# Reading a minibinder's interface with the McjB C-terminal domain protein

The target is a microcin J25-processing protein McjB C-terminal domain-containing protein from Bacillaceae.

Target sequence: MIPHFNSKLEFLQYLSNECIHNIEKIQLKHPQEKGIQKAYASTLNYLAKTEEASGGCHLISVMLHILLSEQGIENELVIGEVEDYEANTQFSHSWVEVDGEIFDPAIMHTLDGNVHPPVYNSVKLTLEPPTMEYGVSENKDALDKDAKRLLDMSVTSYLDAIKDYGYHKNFLWDEILKAGIGIIGYSNLSRLRKKYDSHFRVLKTK

Starting minibinder, 81 residues: NRIESDRALTIAYRKWRRFMEAGDEASQRNAHLVSVFIFAFMKGLTPDEFRELIGKYASPAESDQRTARELIGVFRAAKAQ

Backbone model:
Amino acid sequence: MIPHFNSKLEFLQYLSNECIHNIEKIQLKHPQEKGIQKAYASTLNYLAKTEEASGGCHLISVMLHILLSEQGIENELVIGEVEDYEANTQFSHSWVEVDGEIFDPAIMHTLDGNVHPPVYNSVKLTLEPPTMEYGVSENKDALDKDAKRLLDMSVTSYLDAIKDYGYHKNFLWDEILKAGIGIIGYSNLSRLRKKYDSHFRVLKTK
Amino acid sequence: NRIESDRALTIAYRKWRRFMEAGDEASQRNAHLVSVFIFAFMKGLTPDEFRELIGKYASPAESDQRTARELIGVFRAAKAQ
């Protein structure tokens, strides 16, 4: 059945849905592979259903980080500069690493008019090599102003800051819990806020 | 080069966006040809299978035929290497 796209969002939704089917084609050497697959697929599905990804890559990377961490899966929440070889541009971005491999579903929402397939275990979900290079700057000076601010914020402080934009402070927590159905067990927001107030993005440099 | 091997989806999206911005009937048909490209690309069709498929959707109009030829070229470059 040939799709008919009427918007950028419909285009990205189709791409995301097809990419979810390819997650199982990329083997991990990780004892919690099924949990990683589930957290990533849930995050990508959330992204596909959101007309605007509030917070963009910074929110999506935090969502993936929490869905992994609530399963006891060791991971790093990373911020840094990413280079797009086709556009010859560099931009600030957030992603997740597991055993040093890149998990970045949000890359397809970035860049002016460009479309990048989501990245899973350092492989594009179109089963092609990535064309992006992660962590290309020498230091934090290359980060944009917002990214520099995020480097100093805990995950809890970042998520609660939505209150400065006219939303209830629980709004993003509730979105993460919805995406995490079947991943996050019984939880209350007090426990989550306390746990993730000690979690920070790690700067990646060249 | 790099576009032909690595960036087929971006090329397709840029063509689609340009056609949607123009908005006339021919551009709407050409945006639909890009949809055929995305379908074939994501379903893992071979370049020959894509050529056959898009040939069914492209009208005889010169703009349709030009767009189909361009998309076939992009598809082959992306799938060859």

The site on the target includes an N-terminal loop (Met1 to Ser7), a helical stretch bearing Lys8, Phe11, Tyr14, Leu15 and Glu18, and further loops carrying Glu86, Asn114 to Pro117, and Lys124 to Thr131. All structures and outcomes here are computed predictions, untested by experiment.

Each candidate changes the binder and is compared with the running best, initially the starting design.

## Candidate 1: Phe39Tyr

Following Phe39Tyr, predicted binding is about the same. The change adds a hydroxyl to a ring in binder helix 2, but neither version can be placed reliably on the target, so there are no contacts to compare. The starting design stays.

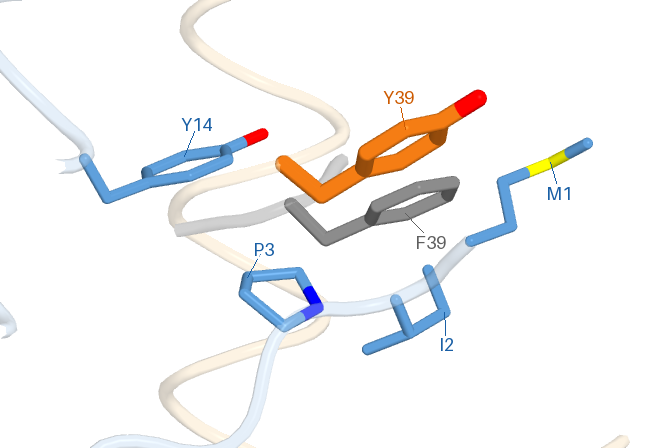
Phe39Tyr, with the old side chain gray, the new one orange, and target Met1, Ile2, Pro3 and Tyr14 blue. Here and below, any dashes link polar atoms that lie close in one sampled model; the description keeps to bonds found in a majority of the models.

## Candidate 2: Tyr13Leu, Arg17Glu and Phe39Tyr

As far as predicted binding goes, this trio is highly beneficial. The binder now takes a defined position. In helix 1, Leu13 rests against target Lys8, Phe11 and Val115, and Glu17 grazes target Lys8. Binder Tyr39 covers target Met1, Ile2 and Pro3.

Leucine may fit where tyrosine is too bulky, and glutamate may suit the nearby lysine better than arginine does. Phe39Tyr alone is insufficient, but the individual contributions are otherwise unresolved here. All three enter the running best.

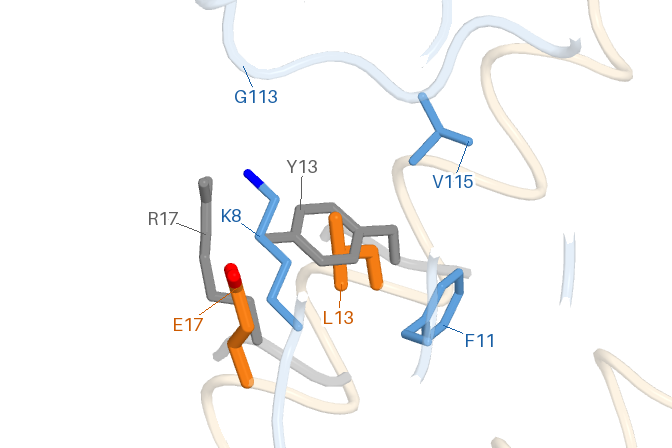
Tyr13Leu and Arg17Glu with target Lys8, Phe11, Gly113 and Val115.

## Candidate 3: Asp6Met, His32Leu and Phe41Arg

Together, these changes are expected to weaken the complex greatly. Beforehand, Asp6 in binder helix 1 forms a salt bridge with target Lys124, while His32 and Phe41 in helix 2 meet target Ile2 and Glu128, respectively. Afterward, no reliable arrangement emerges. Losing the salt bridge may contribute, though no change can be blamed individually. None is kept.

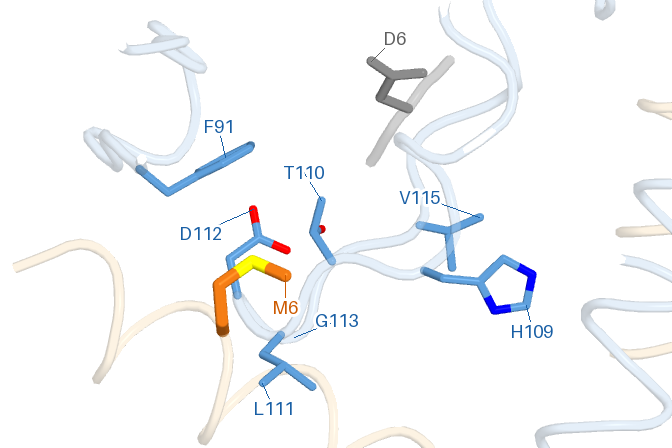
Asp6Met, with the variant laid onto the earlier design's pose, showing target Phe91, His109 to Gly113, and Val115.

## Candidate 4: Leu13Phe, Met20Ile and Ser35Glu

Following these changes, the modelled complex shows essentially unchanged binding. Binder Phe13 keeps leucine's partners, and Ile20, also in helix 1, loses methionine's faint contact with target Phe5. In helix 2, Glu35 trades serine's hydrogen bond to the target Pro3 backbone for bonds to target His4 and the Phe5 backbone. Gains and losses may cancel. The running best stands.

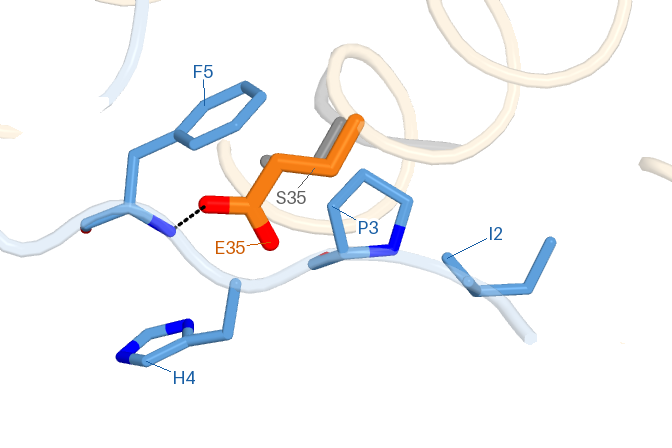
Ser35Glu with target Ile2, Pro3, His4 and Phe5.

## Candidate 5: His32Met, Tyr39Thr and Phe41Leu

For predicted binding, these helix 2 changes are detrimental. Binder Met32 retains target Ile2 and adds His4. Binder Thr39 gains a hydrogen bond to target Tyr14 but gives up Met1 and Pro3. Binder Leu41 loses target Glu128, and binder Ser35 no longer nestles against target Pro3. Removing large aromatic rings plausibly costs more packing than the new contacts repay. The set is dropped.

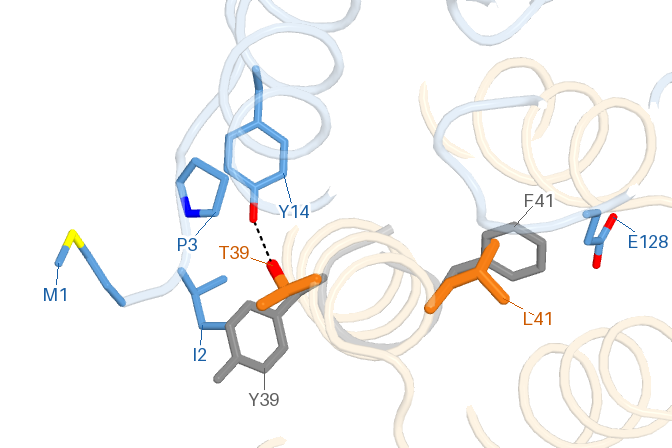
Tyr39Thr and Phe41Leu with target Met1, Ile2, Pro3, Tyr14 and Glu128.

## Candidate 6: Ile3His

Ile3His is expected to leave the complex about as strong as before. In the binder's opening loop, isoleucine has no consistent partner and histidine only brushes target Glu86, probably too lightly to matter. Isoleucine stays.

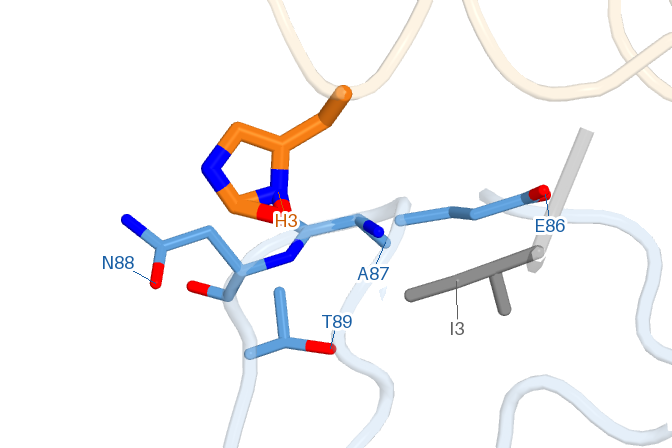
Ile3His, with the old binder laid onto the new pose, showing target Glu86 to Thr89.

## Candidate 7: Glu17Gln

Following Glu17Gln, computed binding is much the same. Both side chains merely skim target Lys8, suggesting that a negative charge is not essential here. Elsewhere, binder Arg2 gains target Thr131 and binder Trp16 gains target Phe11, while binder Asp6 approaches the similarly charged target Glu86. The change is not kept.

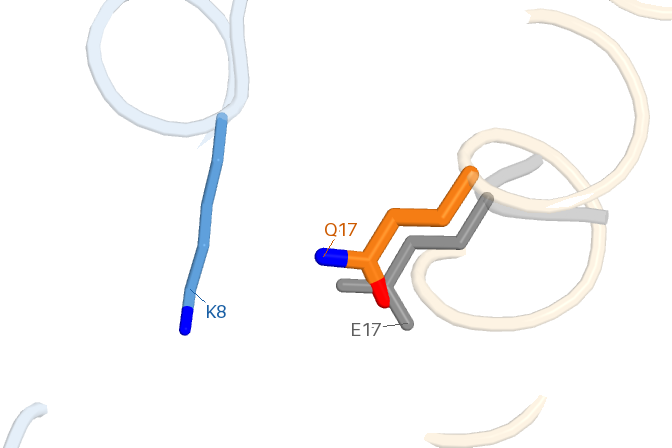
Glu17Gln with target Lys8.

## Candidate 8: Leu13Phe

As far as modelled binding goes, Leu13Phe alone is detrimental. Both residues touch target Lys8, Phe11 and Val115, so the partners alone do not explain the loss. The larger, rigid ring may fit less comfortably, a cost that the accompanying changes in candidate 4 perhaps offset. Leucine stays.

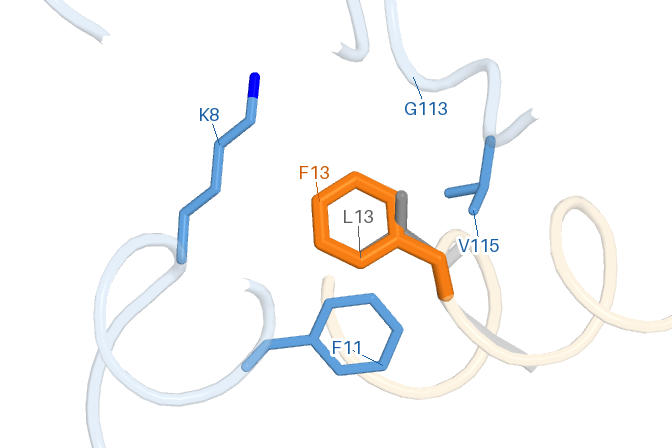
Leu13Phe with target Lys8, Phe11, Gly113 and Val115.

## Candidate 9: Trp16Phe

Trp16Phe is expected to make little difference to the complex. In binder helix 1, tryptophan lies along target Phe5, Asn6 and Ser7; phenylalanine exchanges Asn6 for Phe11. Binder Glu17 gains a salt bridge with target Lys8, and binder Arg2 reaches target Pro129 and Thr131, possibly compensating for the smaller ring. Tryptophan is retained.

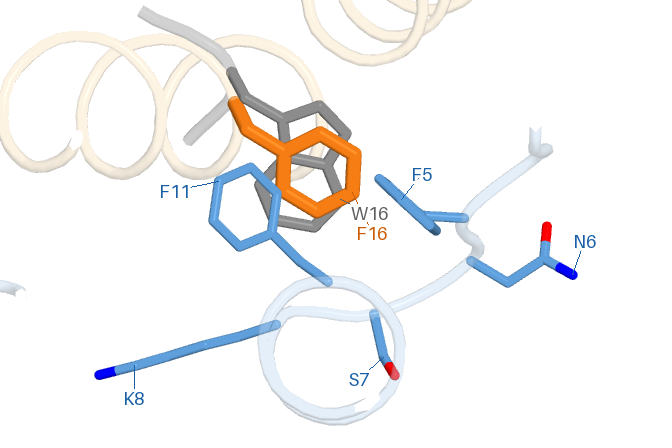
Trp16Phe with target Phe5 to Lys8 and Phe11.

## Candidate 10: Tyr39Phe

Following Tyr39Phe, the complex shows improved predicted binding. This restores the starting residue, which covers target Met1, Ile2 and Pro3 just as tyrosine does. The unchanged partners leave the reason open, but a hydroxyl may be unwelcome against this nonpolar patch. Candidate 1 may show no such preference because it lacks a settled interface. Phe39 joins the running best.

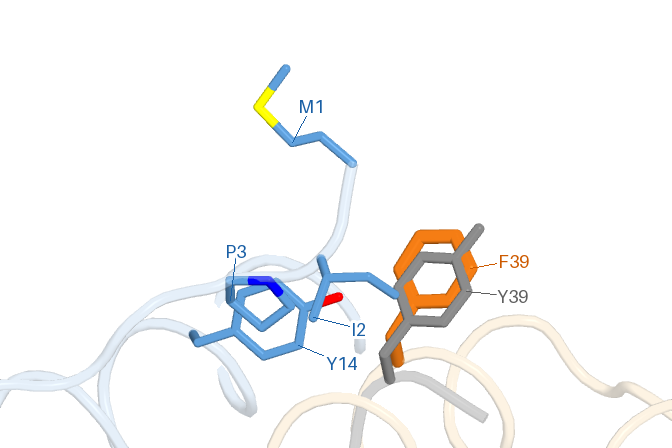
Tyr39Phe with target Met1, Ile2, Pro3 and Tyr14.

## Candidate 11: Asp6Ser

In terms of predicted binding, Asp6Ser is roughly neutral. Aspartate's salt bridge with target Lys124 and hydrogen bond to Thr131 give way to serine's contact with target His116. Binder Arg7 loses its salt bridge with target Glu86, and binder Leu9 loses target Leu15. However, binder Glu4 now pairs with target Lys124, which may compensate despite its closeness to the acidic Glu86. Aspartate stays.

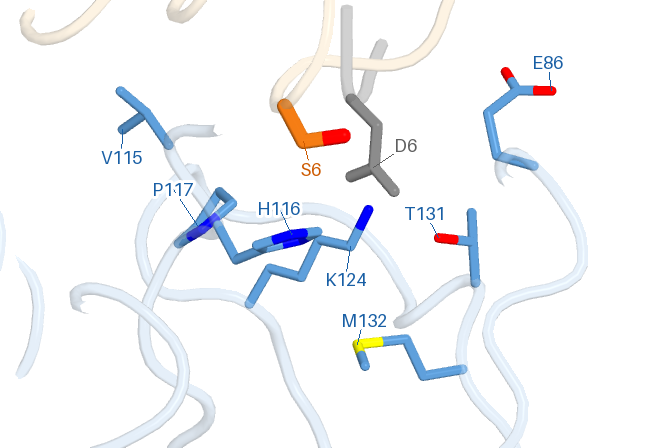
Asp6Ser with target Glu86, Val115 to Pro117, Lys124, Thr131 and Met132.

## Candidate 12: Glu4Ser

Glu4Ser is expected to strengthen the complex greatly. Glutamate in this binder loop has no lasting target contact, whereas serine hydrogen-bonds to target Glu86 through both backbone and side chain. A small, neutral residue can plausibly approach an acid that would repel glutamate.

Nearby, binder Ser5 and Asp6 gain hydrogen bonds to target Thr126 and His116, respectively, although binder Arg7 loses its salt bridge with target Glu86. Ser4 is carried forward.

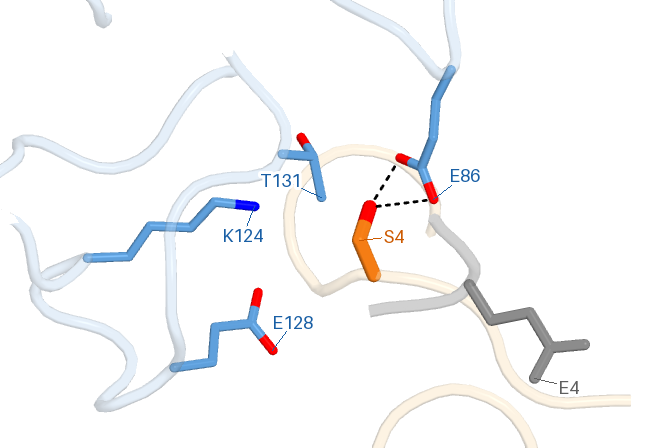
Glu4Ser with target Glu86, Lys124, Glu128 and Thr131.

## Candidate 13: Ser5Arg, Thr10His and Ser35Trp

Following these changes, predicted binding is severely impaired. Each original binder residue makes hydrogen bonds: Ser5 and Thr10, in helix 1, to target Thr126 and Glu128 and to the Val115 backbone, respectively, and Ser35 to the target Pro3 backbone. The variant cannot be positioned with confidence. Bulkier side chains probably disrupt these close approaches, though their separate effects are unknown. None is kept.

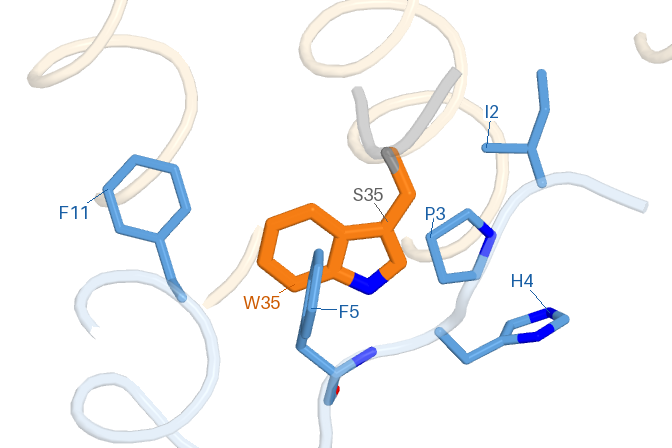
Ser35Trp with target Ile2 to Phe5 and Phe11.

## Candidate 14: Asp6Ser with Ser4 present

As far as computed binding goes, Asp6Ser is now detrimental. Serine bonds to the target Val115 backbone but forfeits aspartate's salt bridge with target Lys124, hydrogen bond to His116 and contact with Pro117. Unlike candidate 11, this binder has no Glu4 to take over the salt bridge, which may explain the difference. Aspartate remains.

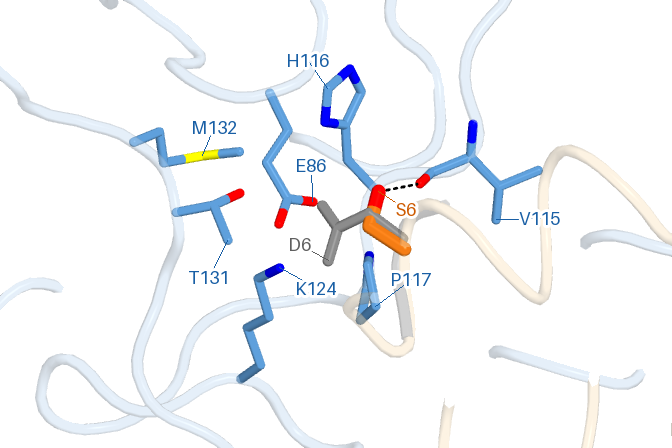
Asp6Ser with target Glu86, Val115 to Pro117, Lys124, Thr131 and Met132.

## Candidate 15: Trp16Phe with Ser4 present

Here Trp16Phe is expected to weaken the complex. The ring again exchanges target Asn6 for Phe11, and binder Glu17 again pairs with target Lys8, while binder Met20 picks up target Asn6. These contacts do not clearly explain why a previously neutral change now carries a cost. Tryptophan stays.

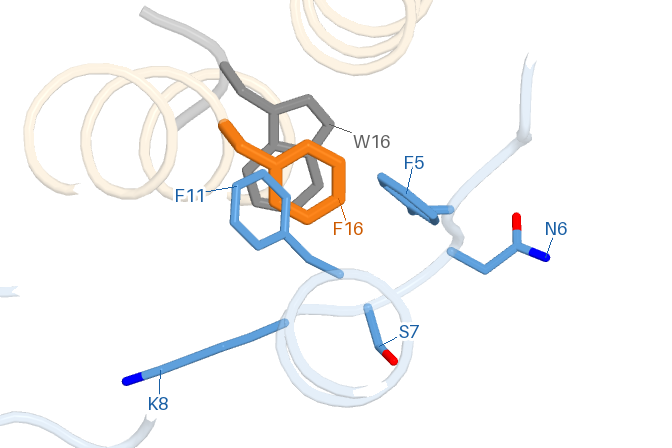
Trp16Phe with target Phe5 to Lys8 and Phe11.

## The resulting design

Candidate 12 is the overall best, with a confidently modelled interface and far better predicted binding than the start. It differs from the start by Glu4Ser, Tyr13Leu and Arg17Glu.

Final sequence: NRISSDRALTIALRKWERFMEAGDEASQRNAHLVSVFIFAFMKGLTPDEFRELIGKYASPAESDQRTARELIGVFRAAKAQ

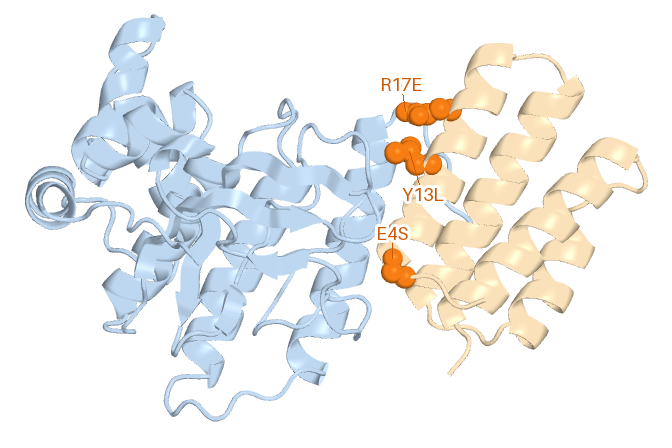
The whole final complex, with the target pale blue, the binder pale orange, and side chains that differ from the start as orange spheres.

## What this target wants

The predictions favor a nonpolar center: binder Leu13 against target Phe11 and Val115, Trp16 along target Phe5 to Ser7, and Phe39 over target Met1 to Pro3. Binder Leu9, Val36, Ile38, Met42 and Tyr57 extend the packing, and Lys43 pairs with target Glu18, though no candidate varies them.

Around that center, they favor short polar side chains on the binder: Ser4 for target Glu86, Ser5 for target Thr126 and Glu128, Asp6 for target His116 and Lys124, and Thr10 and Ser35 for the target backbone. Binder positions 3 and 17 tolerate histidine and glutamine, respectively.

They disfavor glutamate at binder position 4, an aromatic ring at 13 and a hydroxyl at 39. With Ser4 present, they also argue against removing the charge at 6, shrinking the ring at 16, or enlarging 5, 10 and 35 together.